The target was a DUF3221 domain-containing protein from Pontibacillus yanchengensis: MKKLIPFILVAFVLGSCGQSSNQQEGIVALKKDDVNNLTEILLIPNTSEDEISNKNAEELEDMAKEEDGAYYHFPREEYKSLKIGNKIIVNWDGSQSSSDPPLRTAEKIKVVSN

The starting design was a 94-residue helical minibinder: MSEREKAERFFTMLKTVYLALSKKYDINNPEQREKFAKELTSFFNNYMEQKYSGDKRKFLNLLRNVIKEKYEQGFLTEQKKDFLLEIIERLLQQ

Backbone model:
């Protein structure tokens, strides 16, 4: 009963909309645990661990503003192993604060394996 | 940072806490809904005590408006919007 058409439609839709979703890849540049069991990270796209390693927080925020990066919050217990320098992919729901860099809720985080 | 931007930032934090608590409590169960509400109000009060120095009632009114706007923009279900507005009203009554 299974037709190839349903699988083709799913694959075509995913391929067509892959980068239109609210997803961002970048390097974790800052990490801070909040008093309310939240972890906050600063994500900077289009950079490398080496480029962030010699910069202070103000410089890193400026890089994030320039590269369209963002702060992300998530529950502390969900991604305890995240470290500054990790390359990650974050999914978020499209809603953010109006600050610069903006604040977003991370719905899913994937560490890029290399 | 303007008071509106602070309310928008807090709304994002509130969503993160909501997401975590929604894995623990079923909002459709009255007893669990009450526990959920108490934890959200506790989160708000802890934030205000530690991180905010302005007019709490004015901030709650701004937050109410942010919630309504996020609903209108499609970022909240009606059920989630109604529950969060209930939390705002509880906080305004204390």
């Amino acid at each position: 009963m299974k037709k190839l058409i349903p699988f083709i439609l799913v694959a075509f839709v995913l391929g067509s909309c892959g980068q239109s979703s609210n997803q961002q890849e970048g390097i974790v540049a800052l990490k801070k645990d909040d008093v309310n069991n939240l972890t906050e990270i600063l994500l900077i796209p289009n950079t490398s661990e080496d480029e962030i390693s010699n910069k202070n927080a103000e410089e890193l925020e400026d890089m994030a503003k320039e590269e369209d990066g963002a702060y992300y919050h998530f529950p502390r217990e969900e991604y305890k192993s995240l470290k500054i320098g990790n390359k990650i992919i974050v999914n978020w729901d499209g809603s953010q604060s109006s600050s610069d860099p903006p604040l977003r809720t991370a719905e899913k985080i994937k560490v890029v394996s290399n | 940072m303007s008071e509106r931007e602070k309310a928008e930032r807090f709304f994002t934090m509130l969503k993160t806490v909501y997401l975590a608590l929604s894995k623990k409590y079923d909002i459709n169960n009255p007893e669990q809904r009450e526990k959920f509400a108490k934890e959200l109000t506790s989160f708000f009060n802890n934030y205000m005590e530690q991180k905010y120095s302005g007019d709490k009632r004015k901030f709650l009114n701004l937050l109410r408006n942010v919630i309504k706007e996020k609903y209108e923009q499609g970022f909240l279900t009606e059920q989630k919007k109604d529950f969060l507005l209930e939390i705002i009203e509880r906080l305004l009554q204390q």

The site combined a strand surface, including target L38, H73, L103 and T105, with a serine-rich loop spanning target D93 to S99. Binder helix 1 lay across it, forming salt bridges to target E40, D93 and E78, while helix 2 met target V35 and N36. All structures, and all gains and losses in binding, were computational estimates rather than measurements.

## Variant 1: R9Q, F75L

Binder R9 formed a salt bridge with target E40 and rested on L103, while binder F75 lay against target G94 and S95. Predicted affinity for the variant went down. Q9 retained only target L103 and L75 only target S95, although binder K15 gained a hydrogen bond to that serine. The lost charge pair or the reduced loop contact could have been responsible.

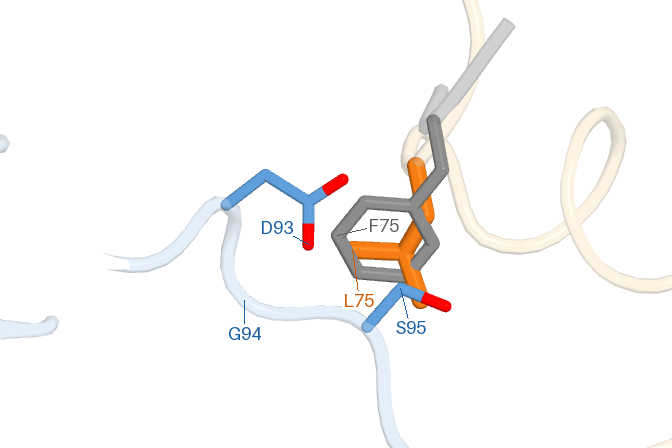
F75L beside target D93, G94 and S95, with the old side chain gray, the new one orange and target residues blue. Each close-up shows one of several predicted models, with close polar atoms joined by dashes; only those that persist from model to model count as bonds in the text.

## Variant 2: E8H, R9T, T16H, K51D

Binder E8 hydrogen-bonded to target S98, R9 paired with target E40, T16 nestled among the target's strands, and K51 faced the like-charged target K32. The variant lost much of its predicted affinity. It could not be placed reliably, perhaps because histidine crowded position 16 while polar anchors were removed.

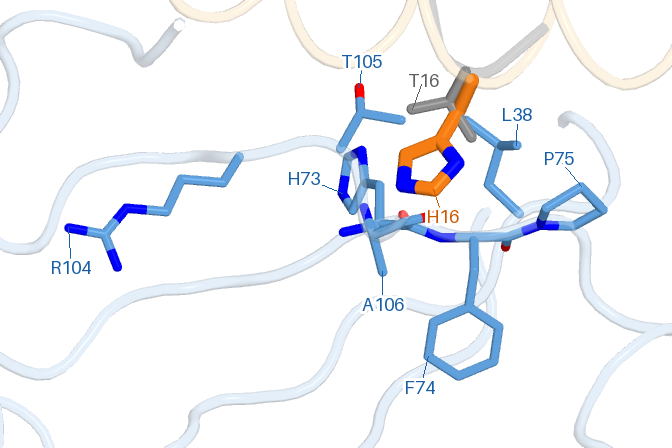
T16H, superimposed on the earlier pose, among target L38, H73, P75 and T105.

## Variant 3: R9Q, K15Y, A20M, K51R

Binder R9 and K15 paired with target E40 and D93, A20 grazed target P75, and K51 sat near target K32. Modelled binding was severely impaired. No dependable complex emerged, plausibly reflecting the removal of both salt bridges.

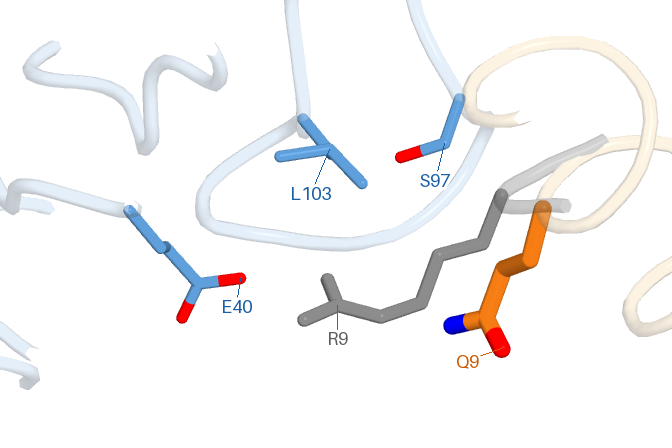
R9Q near target E40, S97 and L103.

## Variant 4: T12F, K15Q, F75K

Binder T12 lay along target L103 to T105, K15 paired with target D93, and F75 covered target G94 and S95. The substitutions rendered the binder less sticky in the prediction. F12 reached target S95 to S97, Q15 hydrogen-bonded to target D93 and T105, and K75 bonded to the backbone of target G94. These additions apparently failed to offset losing the salt bridge and a hydrogen bond from binder K70.

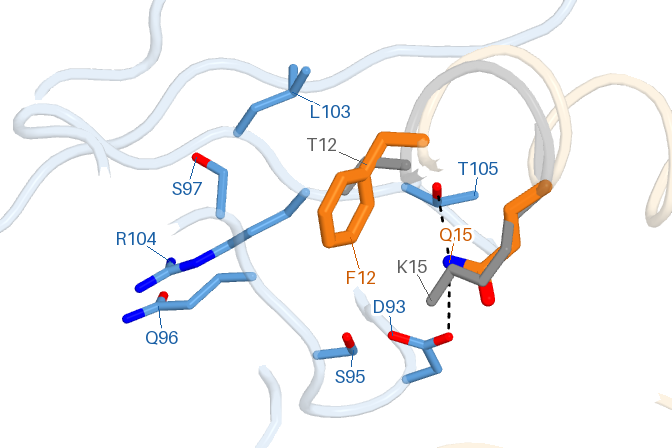
T12F and K15Q with target D93, S95 to S97 and L103 to T105.

## Variant 5: M1Q, M13Y, T16Y, F75H

Binder M1 had no lasting partner, M13 and T16 shared target L38 and H73, and F75 met the target loop. The calculation flagged a possible large affinity loss. The binding geometry was uncertain; tyrosine may have been too bulky for the niche that held threonine.

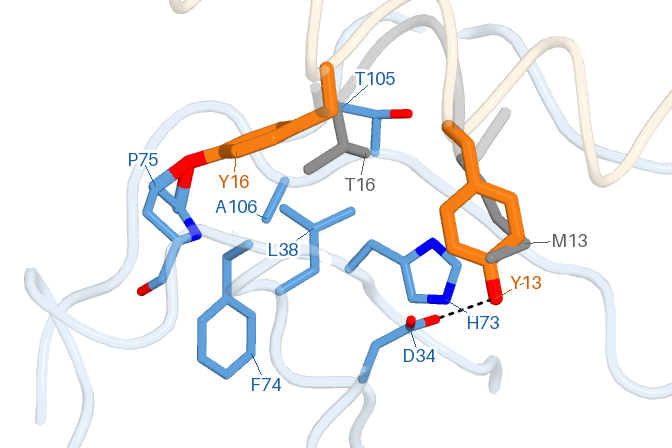
T16Y and M13Y near target L38, H73, F74 and P75.

## Variant 6: T12N, Q50E, F75K

Binder T12 contacted target L103 to T105, Q50 touched target V35, and F75 leaned on target G94 and S95. Predicted affinity fell sharply. With no trustworthy arrangement to inspect, poorer packing by the more polar replacements remained a conjecture.

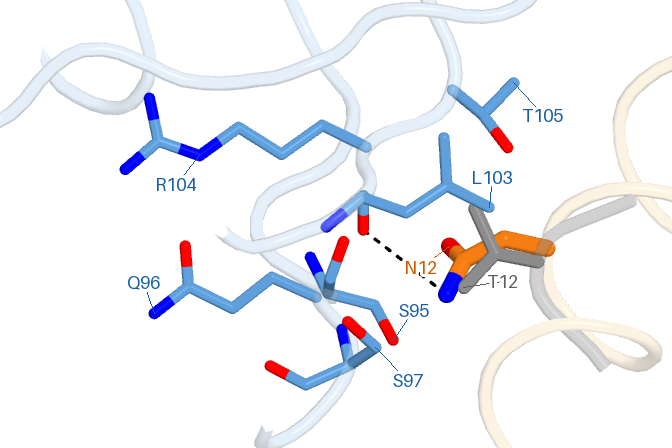
T12N beside target S95 to S97 and L103 to T105.

## Variant 7: R9F, M13L

Binder R9 bridged to target E40, and M13 lay against target L38 and H73. The variant lost computed affinity. F9 met target H73 and L103, L13 scarcely reached its former partners, and binder K70 lost its hydrogen bonds to the target loop. Aromatic packing seemed a poor exchange for the salt bridge, though the shorter leucine may also have mattered.

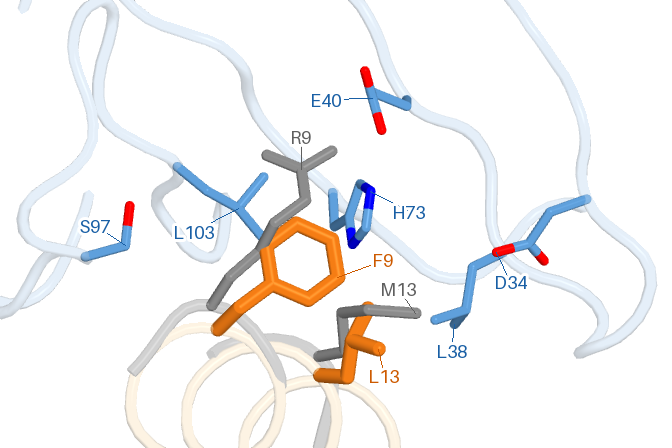
R9F and M13L near target L38, E40, H73 and L103.

## Variant 8: E5S, F10H, Q79E

Binder E5 only brushed target S98, while F10 in helix 1 and Q79 in helix 4 made no persistent contact. Modelled binding was greatly improved, and this variant replaced the starting design as the current lead.

The new side chains added no contacts. Elsewhere, the backbone of binder F43 hydrogen-bonded to target N36, Y47 met target V35, and K51 paired with target D34, while binder M13, T16 and K70 shed some contacts. Helix 2 may have settled more favorably, but the contacts did not reveal how the substitutions would cause this.

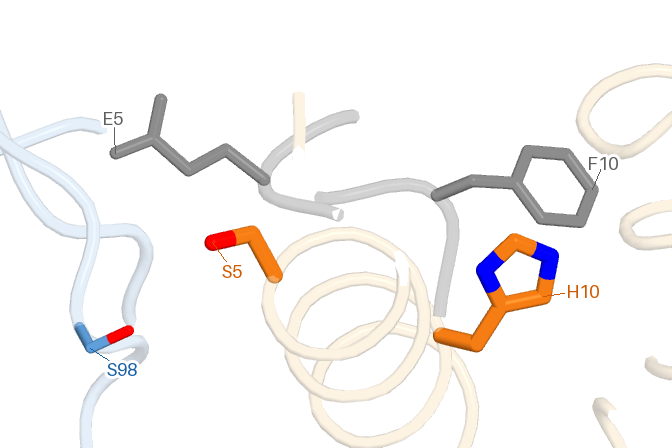
E5S and F10H, shown with target S98.

## Variant 9: F11M, Y47F, L76K

In the current lead, F11 skimmed target S95, Y47 rested on target V35, and L76 had no regular partner. The substitutions were predicted to make the binder far less sticky. F47 shifted to target N36; despite added helix 1 packing, binder K51 lost its salt bridge and F75 left the target loop. These indirect losses suggested a less favorable seating.

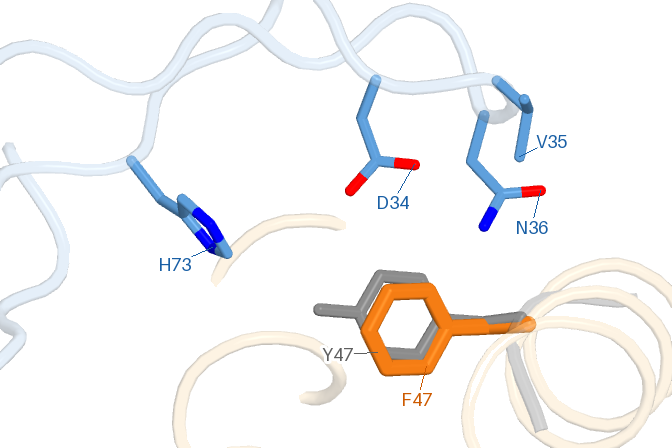
Y47F near target D34, V35, N36 and H73.

## Variant 10: E8Q, K15R, F43I

Binder E8 hydrogen-bonded to target S98, K15 paired with target D93, and F43 engaged target N36. The prediction signalled a steep drop in affinity. No reliable placement was found. Glutamine generally accepts hydrogen bonds less strongly than glutamate, and arginine presents its charge differently from lysine, so even these conservative changes may have disturbed the anchors.

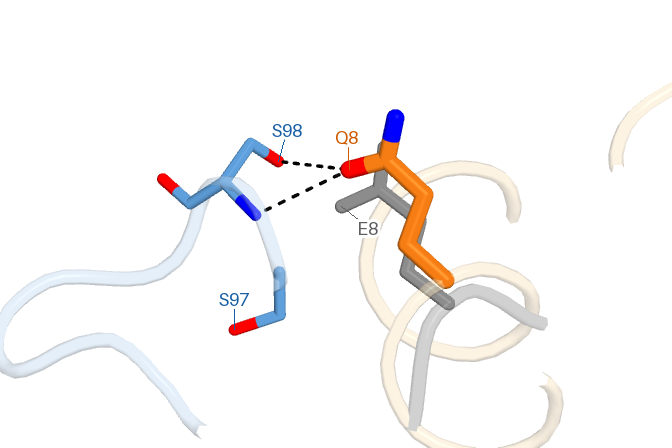
E8Q beside target S97 and S98.

## Variant 11: T12F, N46K, F75K

Binder T12 sat on target L103 to T105, N46 hydrogen-bonded to target N36, and F75 contacted target G94 and S95. Expected affinity went down substantially. F12 again spread onto the target loop and K75 bonded to its backbone, but K46 hardly reached target N36. That lost bond, or strain from the bulky F12, may have outweighed the added contact.

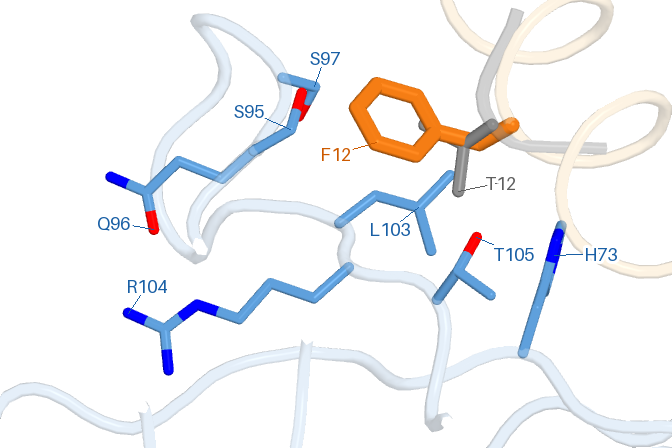
T12F among target H73, S95 to S97 and L103 to T105.

## Variant 12: K15L, F75Q, L76N, T77Y

Binder K15 paired with target D93; of the three binder loop residues, only F75 steadily touched the target. The variant suffered a large loss of predicted affinity. L15 still contacted target D93 but offered no charge, Q75 and N76 were unengaged, and Y77 merely grazed that aspartate. Hydrogen bonds to target N36 also vanished, and new helix 1 packing apparently could not compensate.

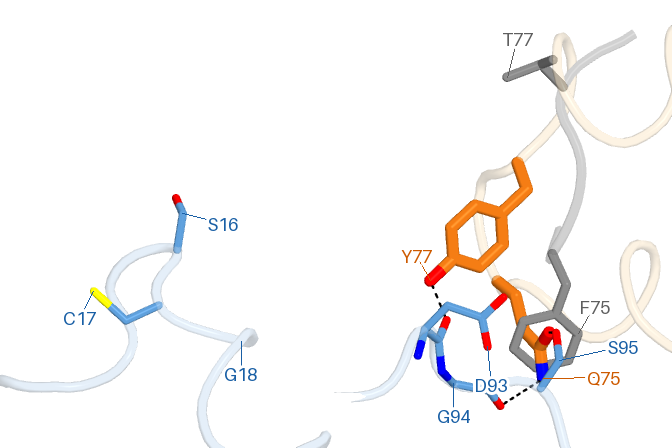
F75Q and T77Y near target D93, G94 and S95.

## Variant 13: F43A, K51Y

In helix 2, F43 held target N36 through packing and a backbone hydrogen bond, and K51 formed a salt bridge with target D34. Computed binding was improved, and both substitutions entered the current lead.

A43 kept both interactions, suggesting that the ring was dispensable. Y51 lay against target D34 and hydrogen-bonded to it, while binder Y47 gained target H73 and binder T16 gained target L38 and T105. A closer fit probably repaid the lost charge pair, although neither substitution was tested alone.

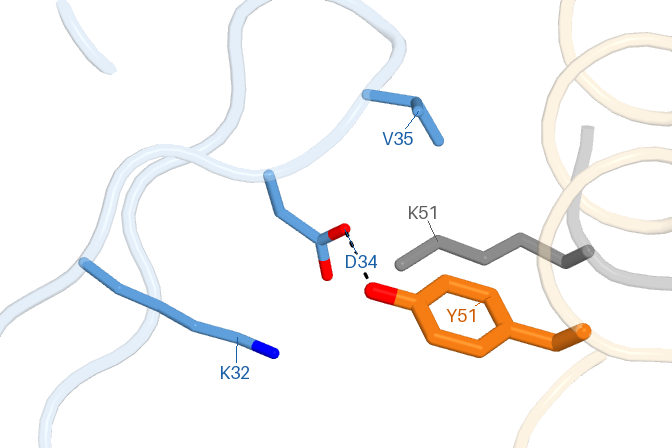
K51Y beside target K32, D34 and V35.

## Variant 14: S5E, F36M, K70A, F83I

Binder S5 lightly touched target S97 to S99, K70 was again hydrogen-bonded to target S95, and F36 and F83 had no stable target contact. The substitutions rendered the modelled binder stickier, and all were carried forward.

The restored E5 lay against target S99, while M36, A70 and I83 stayed clear. Binder T16 and K23 gained packing with target P75 and E78, respectively. The K70 bond thus appeared expendable, but the gain could not be assigned to one substitution.

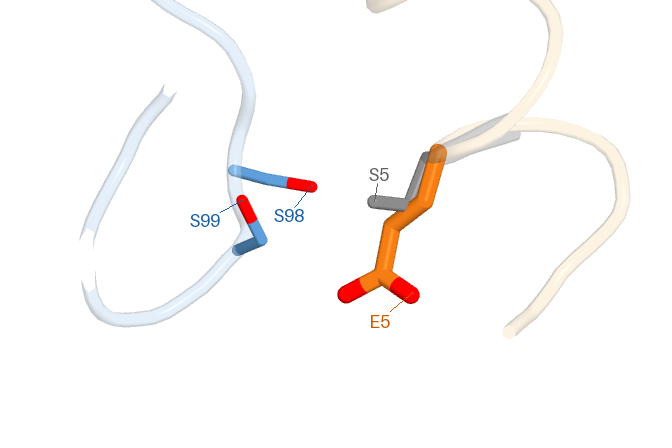
S5E beside target S98 and S99.

## Variant 15: K15A, V17I, L19F

Binder K15 engaged target D93 and S95, V17 touched target L38, and L19 skirted target T105 to E107. The calculation flagged a possible major loss of affinity. The complex was poorly defined, perhaps because alanine could supply neither the lysine's salt bridge nor its hydrogen bond.

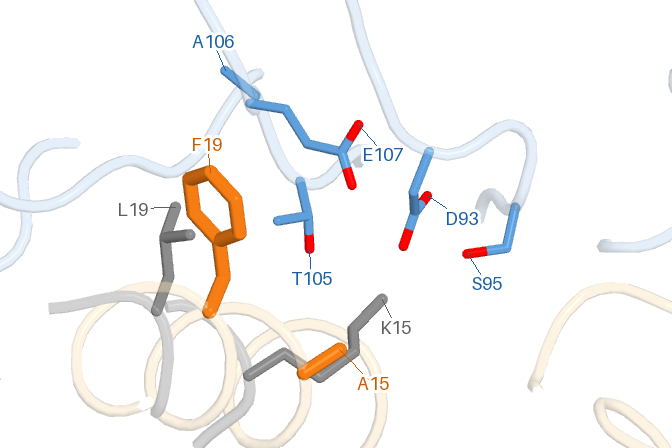
K15A and L19F near target D93, S95 and T105 to E107.

## Variant 16: F11L, K15H, L19S, A43E

Binder F11 and L19 made only glancing contacts, whereas K15 paired with target D93 and A43 adjoined target N36. Predicted affinity dropped steeply. No clear binding mode remained. Histidine, shorter and mostly neutral, was probably a poor replacement for lysine, though the other changes may have contributed.

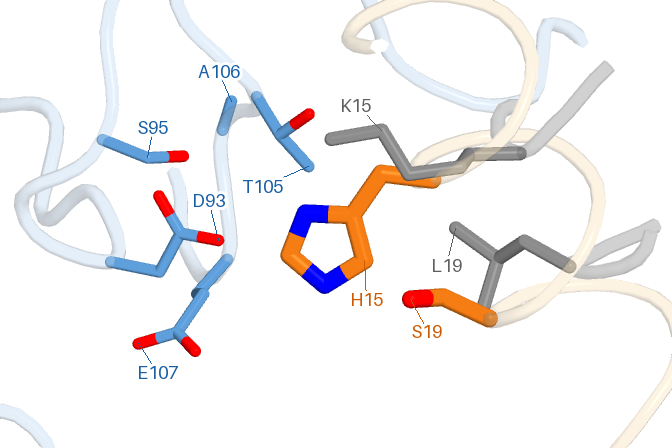
K15H and L19S with target D93, S95 and T105 to E107.

## Variant 17: R9Q, T12N, K15I

Binder R9 and K15 bridged to target E40 and D93, flanking T12 on the target strand. The variant lost a great deal of computed affinity. Its position on the target was unresolved, consistent with helix 1 losing charged anchors on both sides of T12.

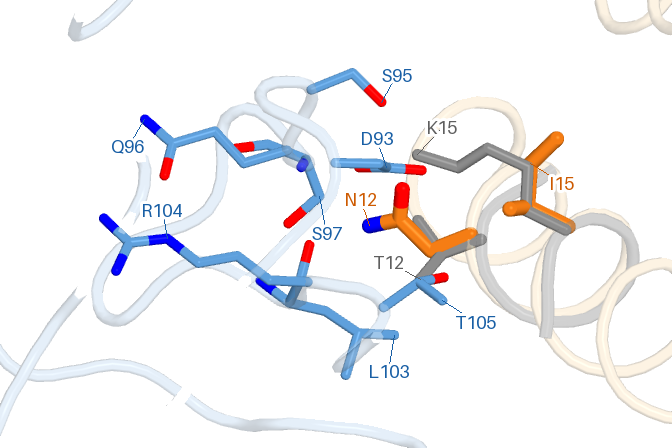
T12N and K15I, superimposed on the earlier pose, near target D93 and L103 to T105.

## Variant 18: V17N, Q50F, F75L

Binder V17 rested on target L38, Q50 on target V35, and F75 on target G94 and S95. Modelled binding was impaired. F50 and L75 kept those partners, but N17 only brushed target N36 and L38, and binder T16 and A43 lost packing. A polar amide beside the target leucine may have loosened this patch.

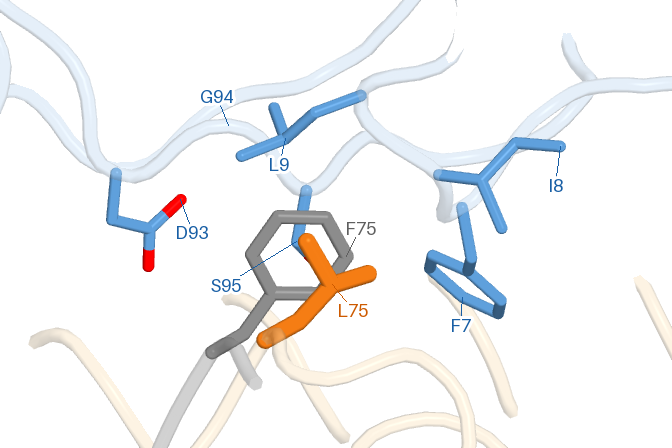
F75L near target D93, G94 and S95.

## The resulting design

Variant 14 was the best overall, with predicted binding far better than at the start. It carried F10H, F36M, F43A, K51Y, K70A, Q79E and F83I: MSEREKAERHFTMLKTVYLALSKKYDINNPEQREKMAKELTSAFNNYMEQYYSGDKRKFLNLLRNVIKEAYEQGFLTEEKKDILLEIIERLLQQ

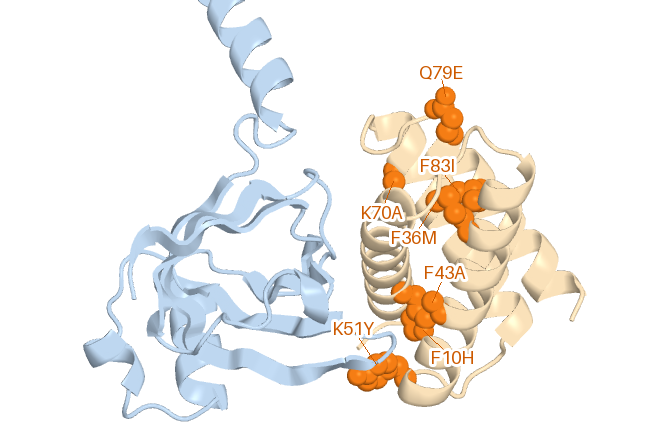
The final complex, with the target pale blue, the binder pale orange and side chains that differ from the start as orange spheres.

The predictions favored a helix 1 with compact residues at its center: T12 and T16 against the target strands around T105, and a nonpolar V17 on target L38. Charged side chains surrounded them, with E8 hydrogen-bonding to target S98 and R9, K15 and K23 pairing with target E40, D93 and E78. On helix 2, the favored set was a small A43 and a hydrogen-bonding N46 at target N36, with Y47 and Y51 at target V35 and D34. Binder F75 supplied an aromatic cover for target G94 and S95.

The predictions disfavored variants that put bulk at binder positions 12 or 16, removed the charge at 9, or replaced K15 or F75, even when new contacts appeared. Because substitutions always came in groups, these preferences were inferred from combinations and were not established for any single residue.